The site on this target, an SMP-30/gluconolactonase/LRE-like domain protein from a Mycobacterium species, poses a problem of mixed chemistry. Leucines and a phenylalanine lie among lysines, aspartates and asparagines, so a binder has to cover greasy surface while accommodating the polar groups next door.

The target's sequence: MKRVLRLARGSASPTALPFNAIDPNGVAVDFNDGLYIVDSGGKQVLELAPGATTPTVLPFTGLKLPTRVSVDTSGRVYVVDLHTNRVLEWDRGASVPIVLPFNDLKDPSSVTVDSTGNVYVDDGLHFRILKLPVQ

The starting design, a helical minibinder of 85 residues: MSELRRFLRERAREVYEGFVEHFGRPPTREELGARYQKFFNILPPGARDIHLEELQEFLLQQVGFSPEEADDFLEENFGDFLDSR

Co-folded model of the target and the binder:
Amino acid sequence: MKRVLRLARGSASPTALPFNAIDPNGVAVDFNDGLYIVDSGGKQVLELAPGATTPTVLPFTGLKLPTRVSVDTSGRVYVVDLHTNRVLEWDRGASVPIVLPFNDLKDPSSVTVDSTGNVYVDDGLHFRILKLPVQ
Amino acid sequence: MSELRRFLRERAREVYEGFVEHFGRPPTREELGARYQKFFNILPPGARDIHLEELQEFLLQQVGFSPEEADDFLEENFGDFLDSR
């Protein structure tokens, strides 16, 4: 069984978190200590609220090989789907995510977002870093 | 053949071809290793073995490695992963 572990500051040993993922990969933490995991094997993104014992599945439907997740200061969640070469954004409260207009990505390897909301993607096979400015 | 394996097979080829397209020359052995390590590191653990199988076949059939050269290349670049399983 593959596990997601937390090492508390000052603790001698980690503890397992209750994600029950098939093949966990990327992880992110929001400002409220909410945790986000990409479960690449389950083709899903999981959220664990602070203190919760059960994760929830975020509404990223149709993923083929999700690999990375990031979250911004407004709680929007960003996911890289390596197989489709897409970056998706889910705005909290929305029923579905949107595909961000990063045209012509090839093997996007990471996504991050700055405090202003600009989104950055490492577009690996095209040897470039792309920025999507905030609206 | 699974959709995942087909994807990983095509990526083994496209990492090589993308380098050639961008730089106008084949990669050195060290450059090739670095590019495949970068792609390997974005994969989830469950996809890594499949990708290395497909990479080995690509090296043998398309790049012209001997079986020994392919084995040496994989050990050089992924030996920590291979030794830990």

All structures and outcomes here are predictions from a model, and none has been checked by experiment. Each trial mutates the binder and compares it with the best design so far, called the reference.

## Trial 1: Position 7

Binder F7, in helix 1, rests against the target's L65, L82 and H83. Does F7->Y make the binder less effective? No, it is predicted to be equally effective. Tyrosine keeps target L65 and H83 but loses L82. The ring seems to serve with or without a hydroxyl, and F7 stays.

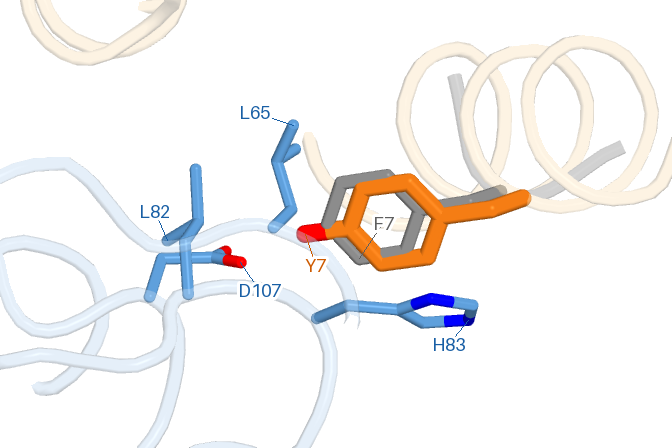
F7->Y beside target L65, L82 and H83, with the old side chain gray, the new one orange and target residues blue. The close-ups each come from a single predicted structure, whose polar contacts are dashed; the text goes by what most predictions agree on, which may be fewer bonds.

## Trial 2: Position 43

The binder's loop residue L43 only grazes the target's N25, L65 and L82. Would ordering L43->M give us a better binder? No, the model expects an equivalent one. Methionine settles against target L82 as binder F39 loses that contact, perhaps an even trade. We keep L43.

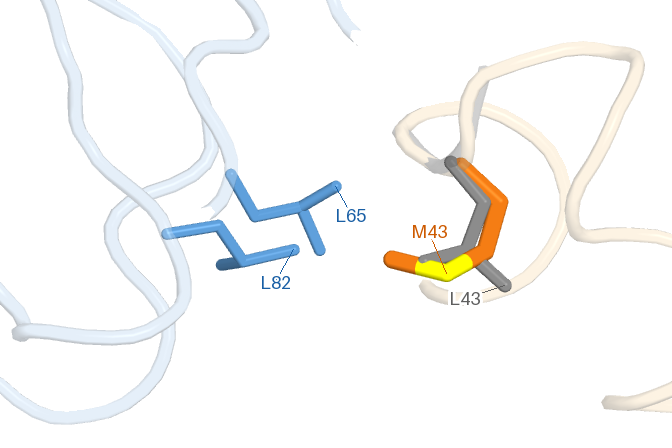
L43->M with target L65 and L82.

## Trial 3: Position 42

In helix 2, I42 touches the target's L82 and S109, and its backbone hydrogen-bonds to target N25. What's the verdict on I42->R? Favourable: predicted binding improves. Arginine gives up L82, keeps the other two contacts and forms a salt bridge with target D107, while binder R11 gains a hydrogen bond to target N85. A longer side chain with a polar tip may suit this partly polar spot. R42 enters the reference.

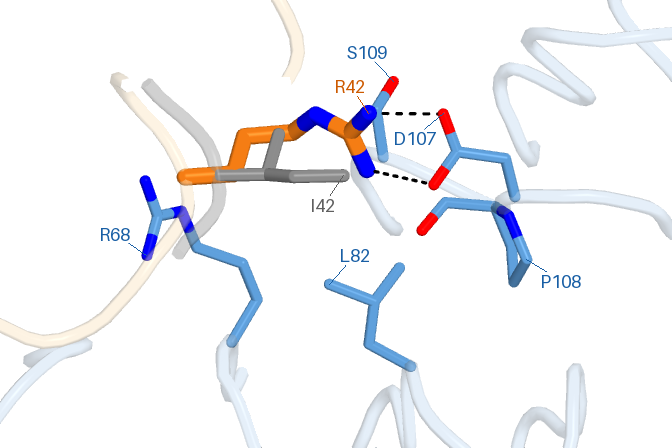
I42->R among target R68, L82, D107 and S109.

## Trial 4: Position 42 again

R42 now contacts the target's N25, D107 and S109. Does R42->Y weaken the binder? No, computed binding is about the same. Tyrosine loses the salt bridge but recovers target L82, and binder V15 and F19 pick up target L125 and F127. Extra packing apparently can stand in for the charge pair. R42 remains.

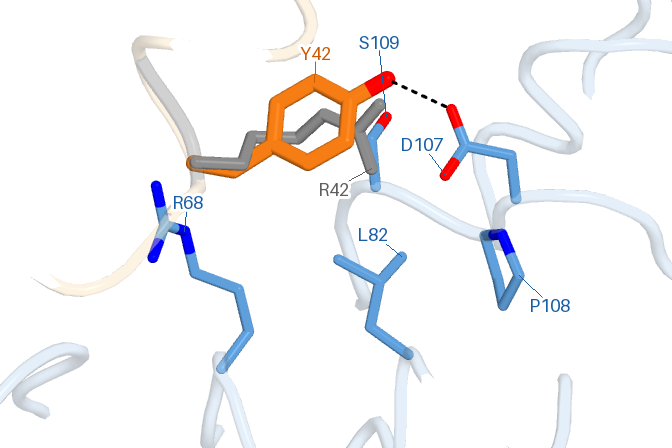
R42->Y among target R68, L82, D107 and S109.

## Trial 5: Position 22

H22, in helix 1, lies against the target's F127. Is H22->W worth ordering? No, it is predicted to be a worse binder. Tryptophan touches the same phenylalanine and adds no new partner, so the contacts leave the decline unexplained. We keep histidine.

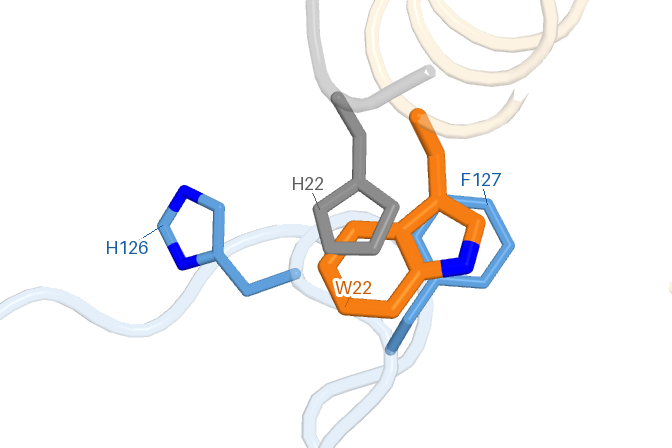
H22->W next to target H126 and F127.

## Trial 6: Positions 11 and 43

R11, in helix 1, forms a salt bridge with the target's D107 and a hydrogen bond to its N85; binder L43 makes only glancing contacts. What's the verdict on R11->E with L43->A? Unfavourable, with weaker predicted binding. Glutamate loses both bonds and puts a negative charge beside target D107, while alanine just brushes target N25. Repulsion is a plausible cause, though the two mutations can't be separated. Neither is kept.

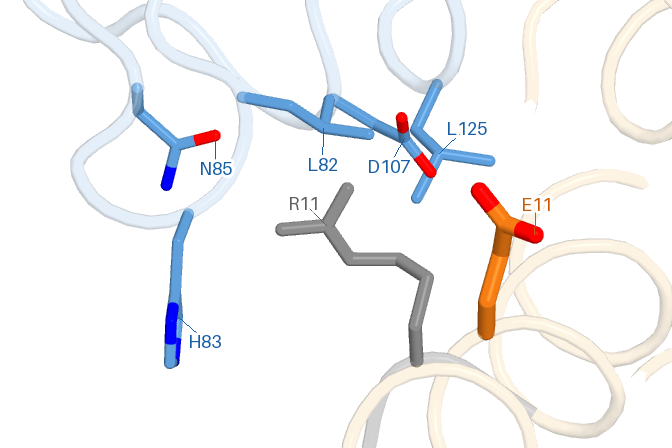
R11->E with target H83, N85 and D107.

## Trial 7: Positions 14 and 19

Also in helix 1, E14 makes a salt bridge with the target's K106, and F19 skims the target's F127. Do E14->R and F19->E make the binder less effective? Yes, far less, according to the model. R14 now sets positive charge against target K106, and binder R11, F23 and F39 each lose a contact. The charge reversal may be responsible, but E19, still skimming F127, could also disturb the binder's own packing. Both are dropped.

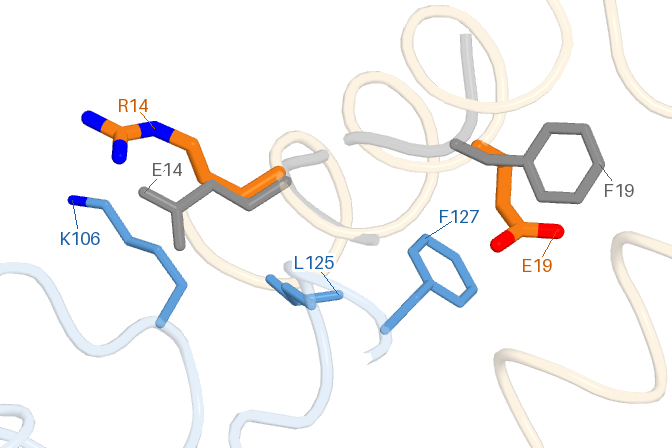
E14->R and F19->E with target K106, L125 and F127.

## Trial 8: Positions 35 and 45

R35, in helix 2, hydrogen-bonds to the backbone of the target's G124 and leans on its F127. P45, in helix 3, touches the target's K2. Would ordering R35->Q with P45->R give us a better binder? Yes, the prediction is for a better one.

The new residues do little directly: Q35 barely reaches target F127, and R45 barely reaches target D23. Elsewhere, binder V15 gains target L125 and binder R42 gains target R68, so the interface may have settled a little differently. Neither mutation can take the credit alone, and both join the reference.

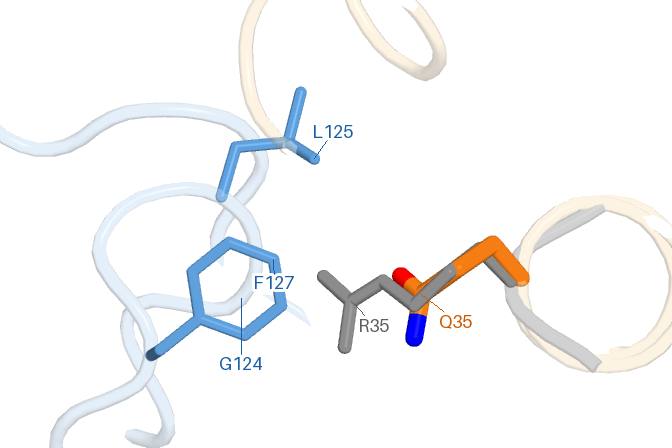
R35->Q near target G124, L125 and F127.

## Trial 9: Positions 11 and 23

R11 bonds to the target's D107 and N85, while F23, in helix 1, sits against the target's F127. What's the verdict on R11->M with F23->M? Very unfavourable: modelled binding is much weaker. M11 only brushes target D107 and L125, M23 finds no lasting partner, and binder R42 loses target N25 and R68. Removing a salt bridge and an aromatic contact together probably loosens the interface, in unknown shares. The reference stands.

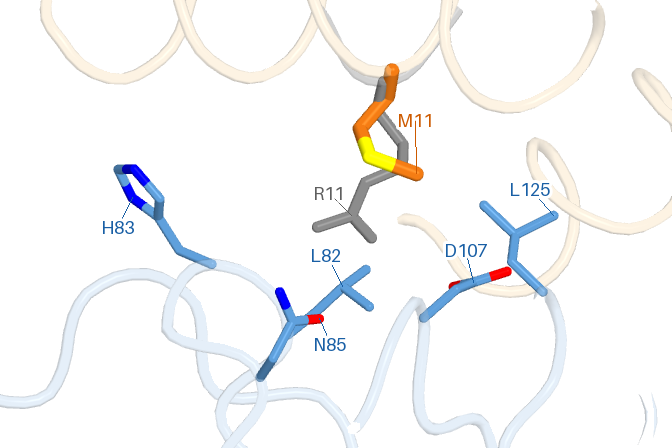
R11->M with target N85, D107 and L125.

## Trial 10: Positions 22 and 42

H22 touches the target's F127, and R42 contacts the target's N25, R68, D107 and S109. Do H22->R and R42->Q weaken the binder? Yes, it is predicted to be less effective. R22 still meets F127. Q42 trades target R68 for L82 and replaces the D107 salt bridge with a hydrogen bond. Since tyrosine managed without that bridge, its loss needn't be the cause; position 22 could be responsible. We keep neither.

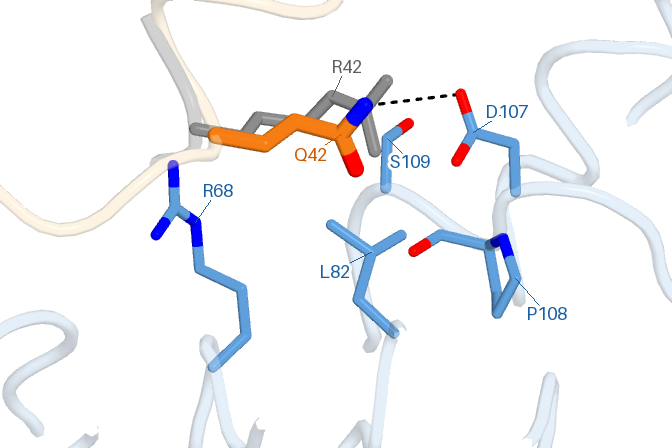
R42->Q among target R68, L82, D107 and S109.

## Trial 11: Positions 39 and 44

F39, in helix 2, lies against the target's L82 and D107, and loop residue P44 fits against the target's S40 and L65. Would F39->H with P44->K be a better binder to order? No, the model expects a far worse one, and it can no longer place the binder reliably. With no new contacts to read, we can only suspect that polar replacements suit these leucine-facing positions poorly, or that the loop needs proline's rigidity. Both are discarded.

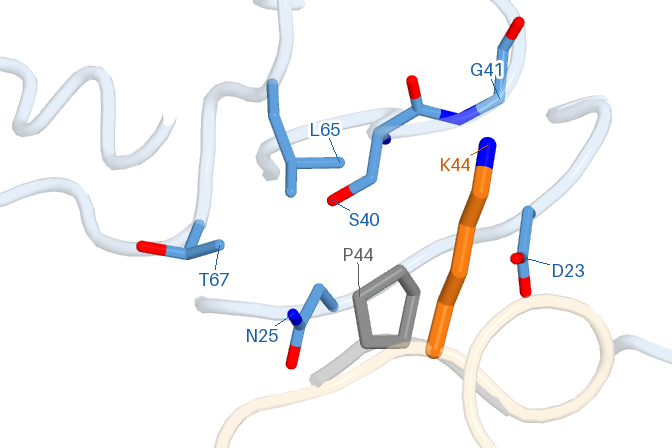
P44->K, laid onto the earlier design's pose, near target N25, S40 and L65.

## Trial 12: Positions 22 and 65

H22 rests on the target's F127, whereas the binder's loop residue F65 has no consistent contact with the target. What's the verdict on H22->A with F65->M? Unfavourable: computed binding weakens. Alanine still touches F127 and M65 stays off the interface, so the contacts don't explain it. Every replacement of H22 has now lost ground, though only tryptophan was tried alone. The reference is unchanged.

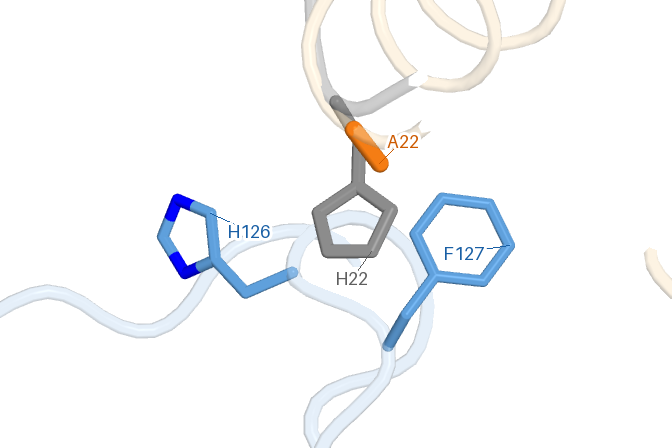
H22->A next to target H126 and F127.

## Trial 13: Position 15

V15, in helix 1, meets the target's L125. Does V15->I make the binder less effective? No, predicted binding holds level. Isoleucine meets the same leucine, while binder F39 slips off target D107. Either branched hydrophobic side chain seems adequate, and V15 stays.

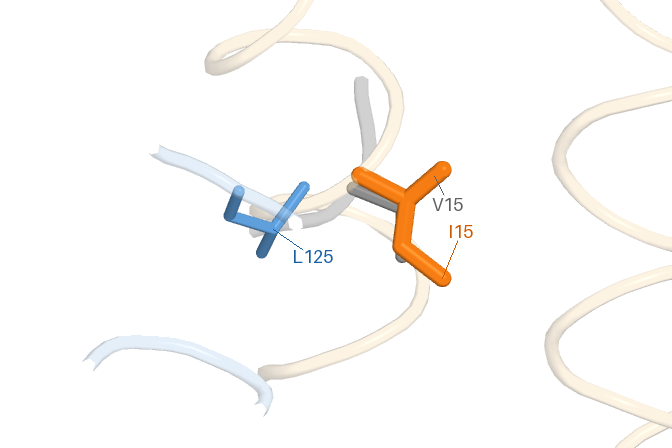
V15->I against target L125.

## Trial 14: Position 7 again

F7 spans the target's L65, L82 and H83. Would ordering F7->A give us a better binder? No, a much worse one is predicted, with no trustworthy bound arrangement. A methyl group presumably cannot cover the patch that phenylalanine and tyrosine both reach, which suggests that the ring is an anchor. We keep F7.

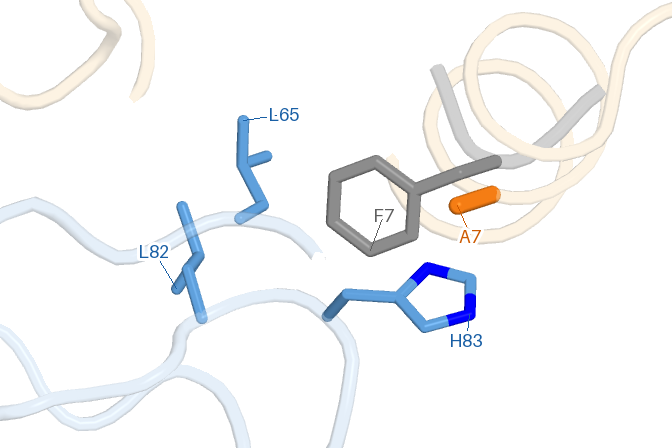
F7->A with target L65, L82 and H83.

## Trial 15: Position 45

R45 makes only light contact with the target's D23. What's the verdict on R45->K? Neutral: expected binding is essentially unchanged. Lysine hydrogen-bonds to D23 through the backbone, which suggests that the choice between these positive side chains matters little. R45 stays.

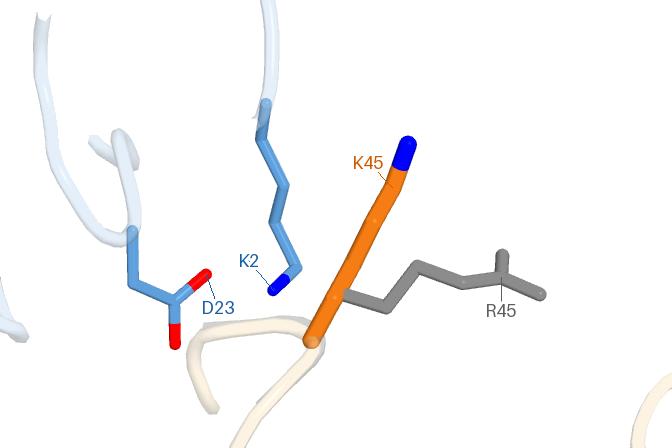
R45->K near target K2 and D23.

## Trial 16: Positions 18 and 81

G18, in helix 1, hardly reaches the target's F127, and F81, in helix 4, has no persistent target contact. Do G18->A and F81->W make the binder less effective? No, the model finds it more effective. Alanine's methyl now packs against target L125, and alanine generally steadies a helix better than glycine does. W81 remains off the interface but might help the fold, so the credit can't be assigned. Both are carried forward.

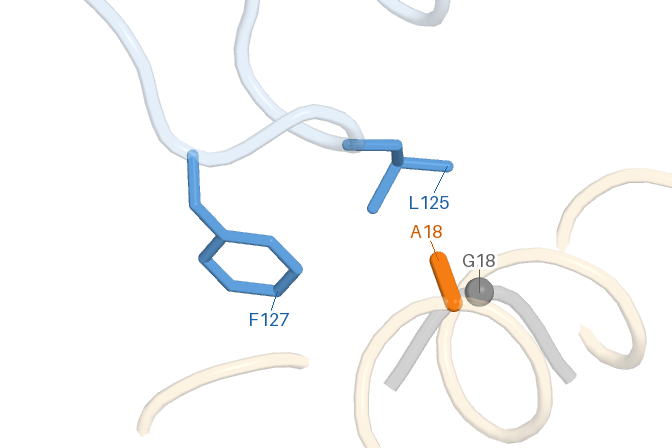
G18->A beside target L125 and F127.

## What this target wants

The best design overall carries G18->A, R35->Q, I42->R, P45->R and F81->W. It is predicted to bind far better than the starting design, and its modelled interface is confident.

Its sequence: MSELRRFLRERAREVYEAFVEHFGRPPTREELGAQYQKFFNRLPRGARDIHLEELQEFLLQQVGFSPEEADDFLEENFGDWLDSR

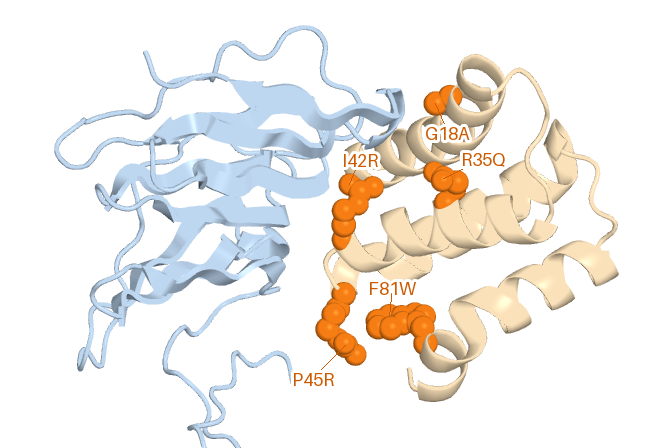
The final complex, with the target pale blue, the binder pale orange and side chains that differ from the start as orange spheres.

The predictions favor hydrophobic cover on two patches. Over the target's L65, L82 and H83, they want an aromatic ring at binder position 7, with F39 and P44 alongside. Over the target's L125 and F127, they favor valine or isoleucine at binder position 15, together with A18, H22 and F23.

Between the patches, they favor complementary charges: binder R11 at target D107 and N85, and binder E14 at target K106. Binder position 42 does best with a long, polar-tipped arginine or tyrosine, and position 45 accepts arginine or lysine near target D23.

The clearest things to avoid, each predicted from a single mutation, are alanine at binder position 7 and tryptophan at 22. Paired mutations also warn against facing target D107 or K106 with like charges, replacing binder R11 and F23 with methionine, and making binder positions 39 and 44 polar.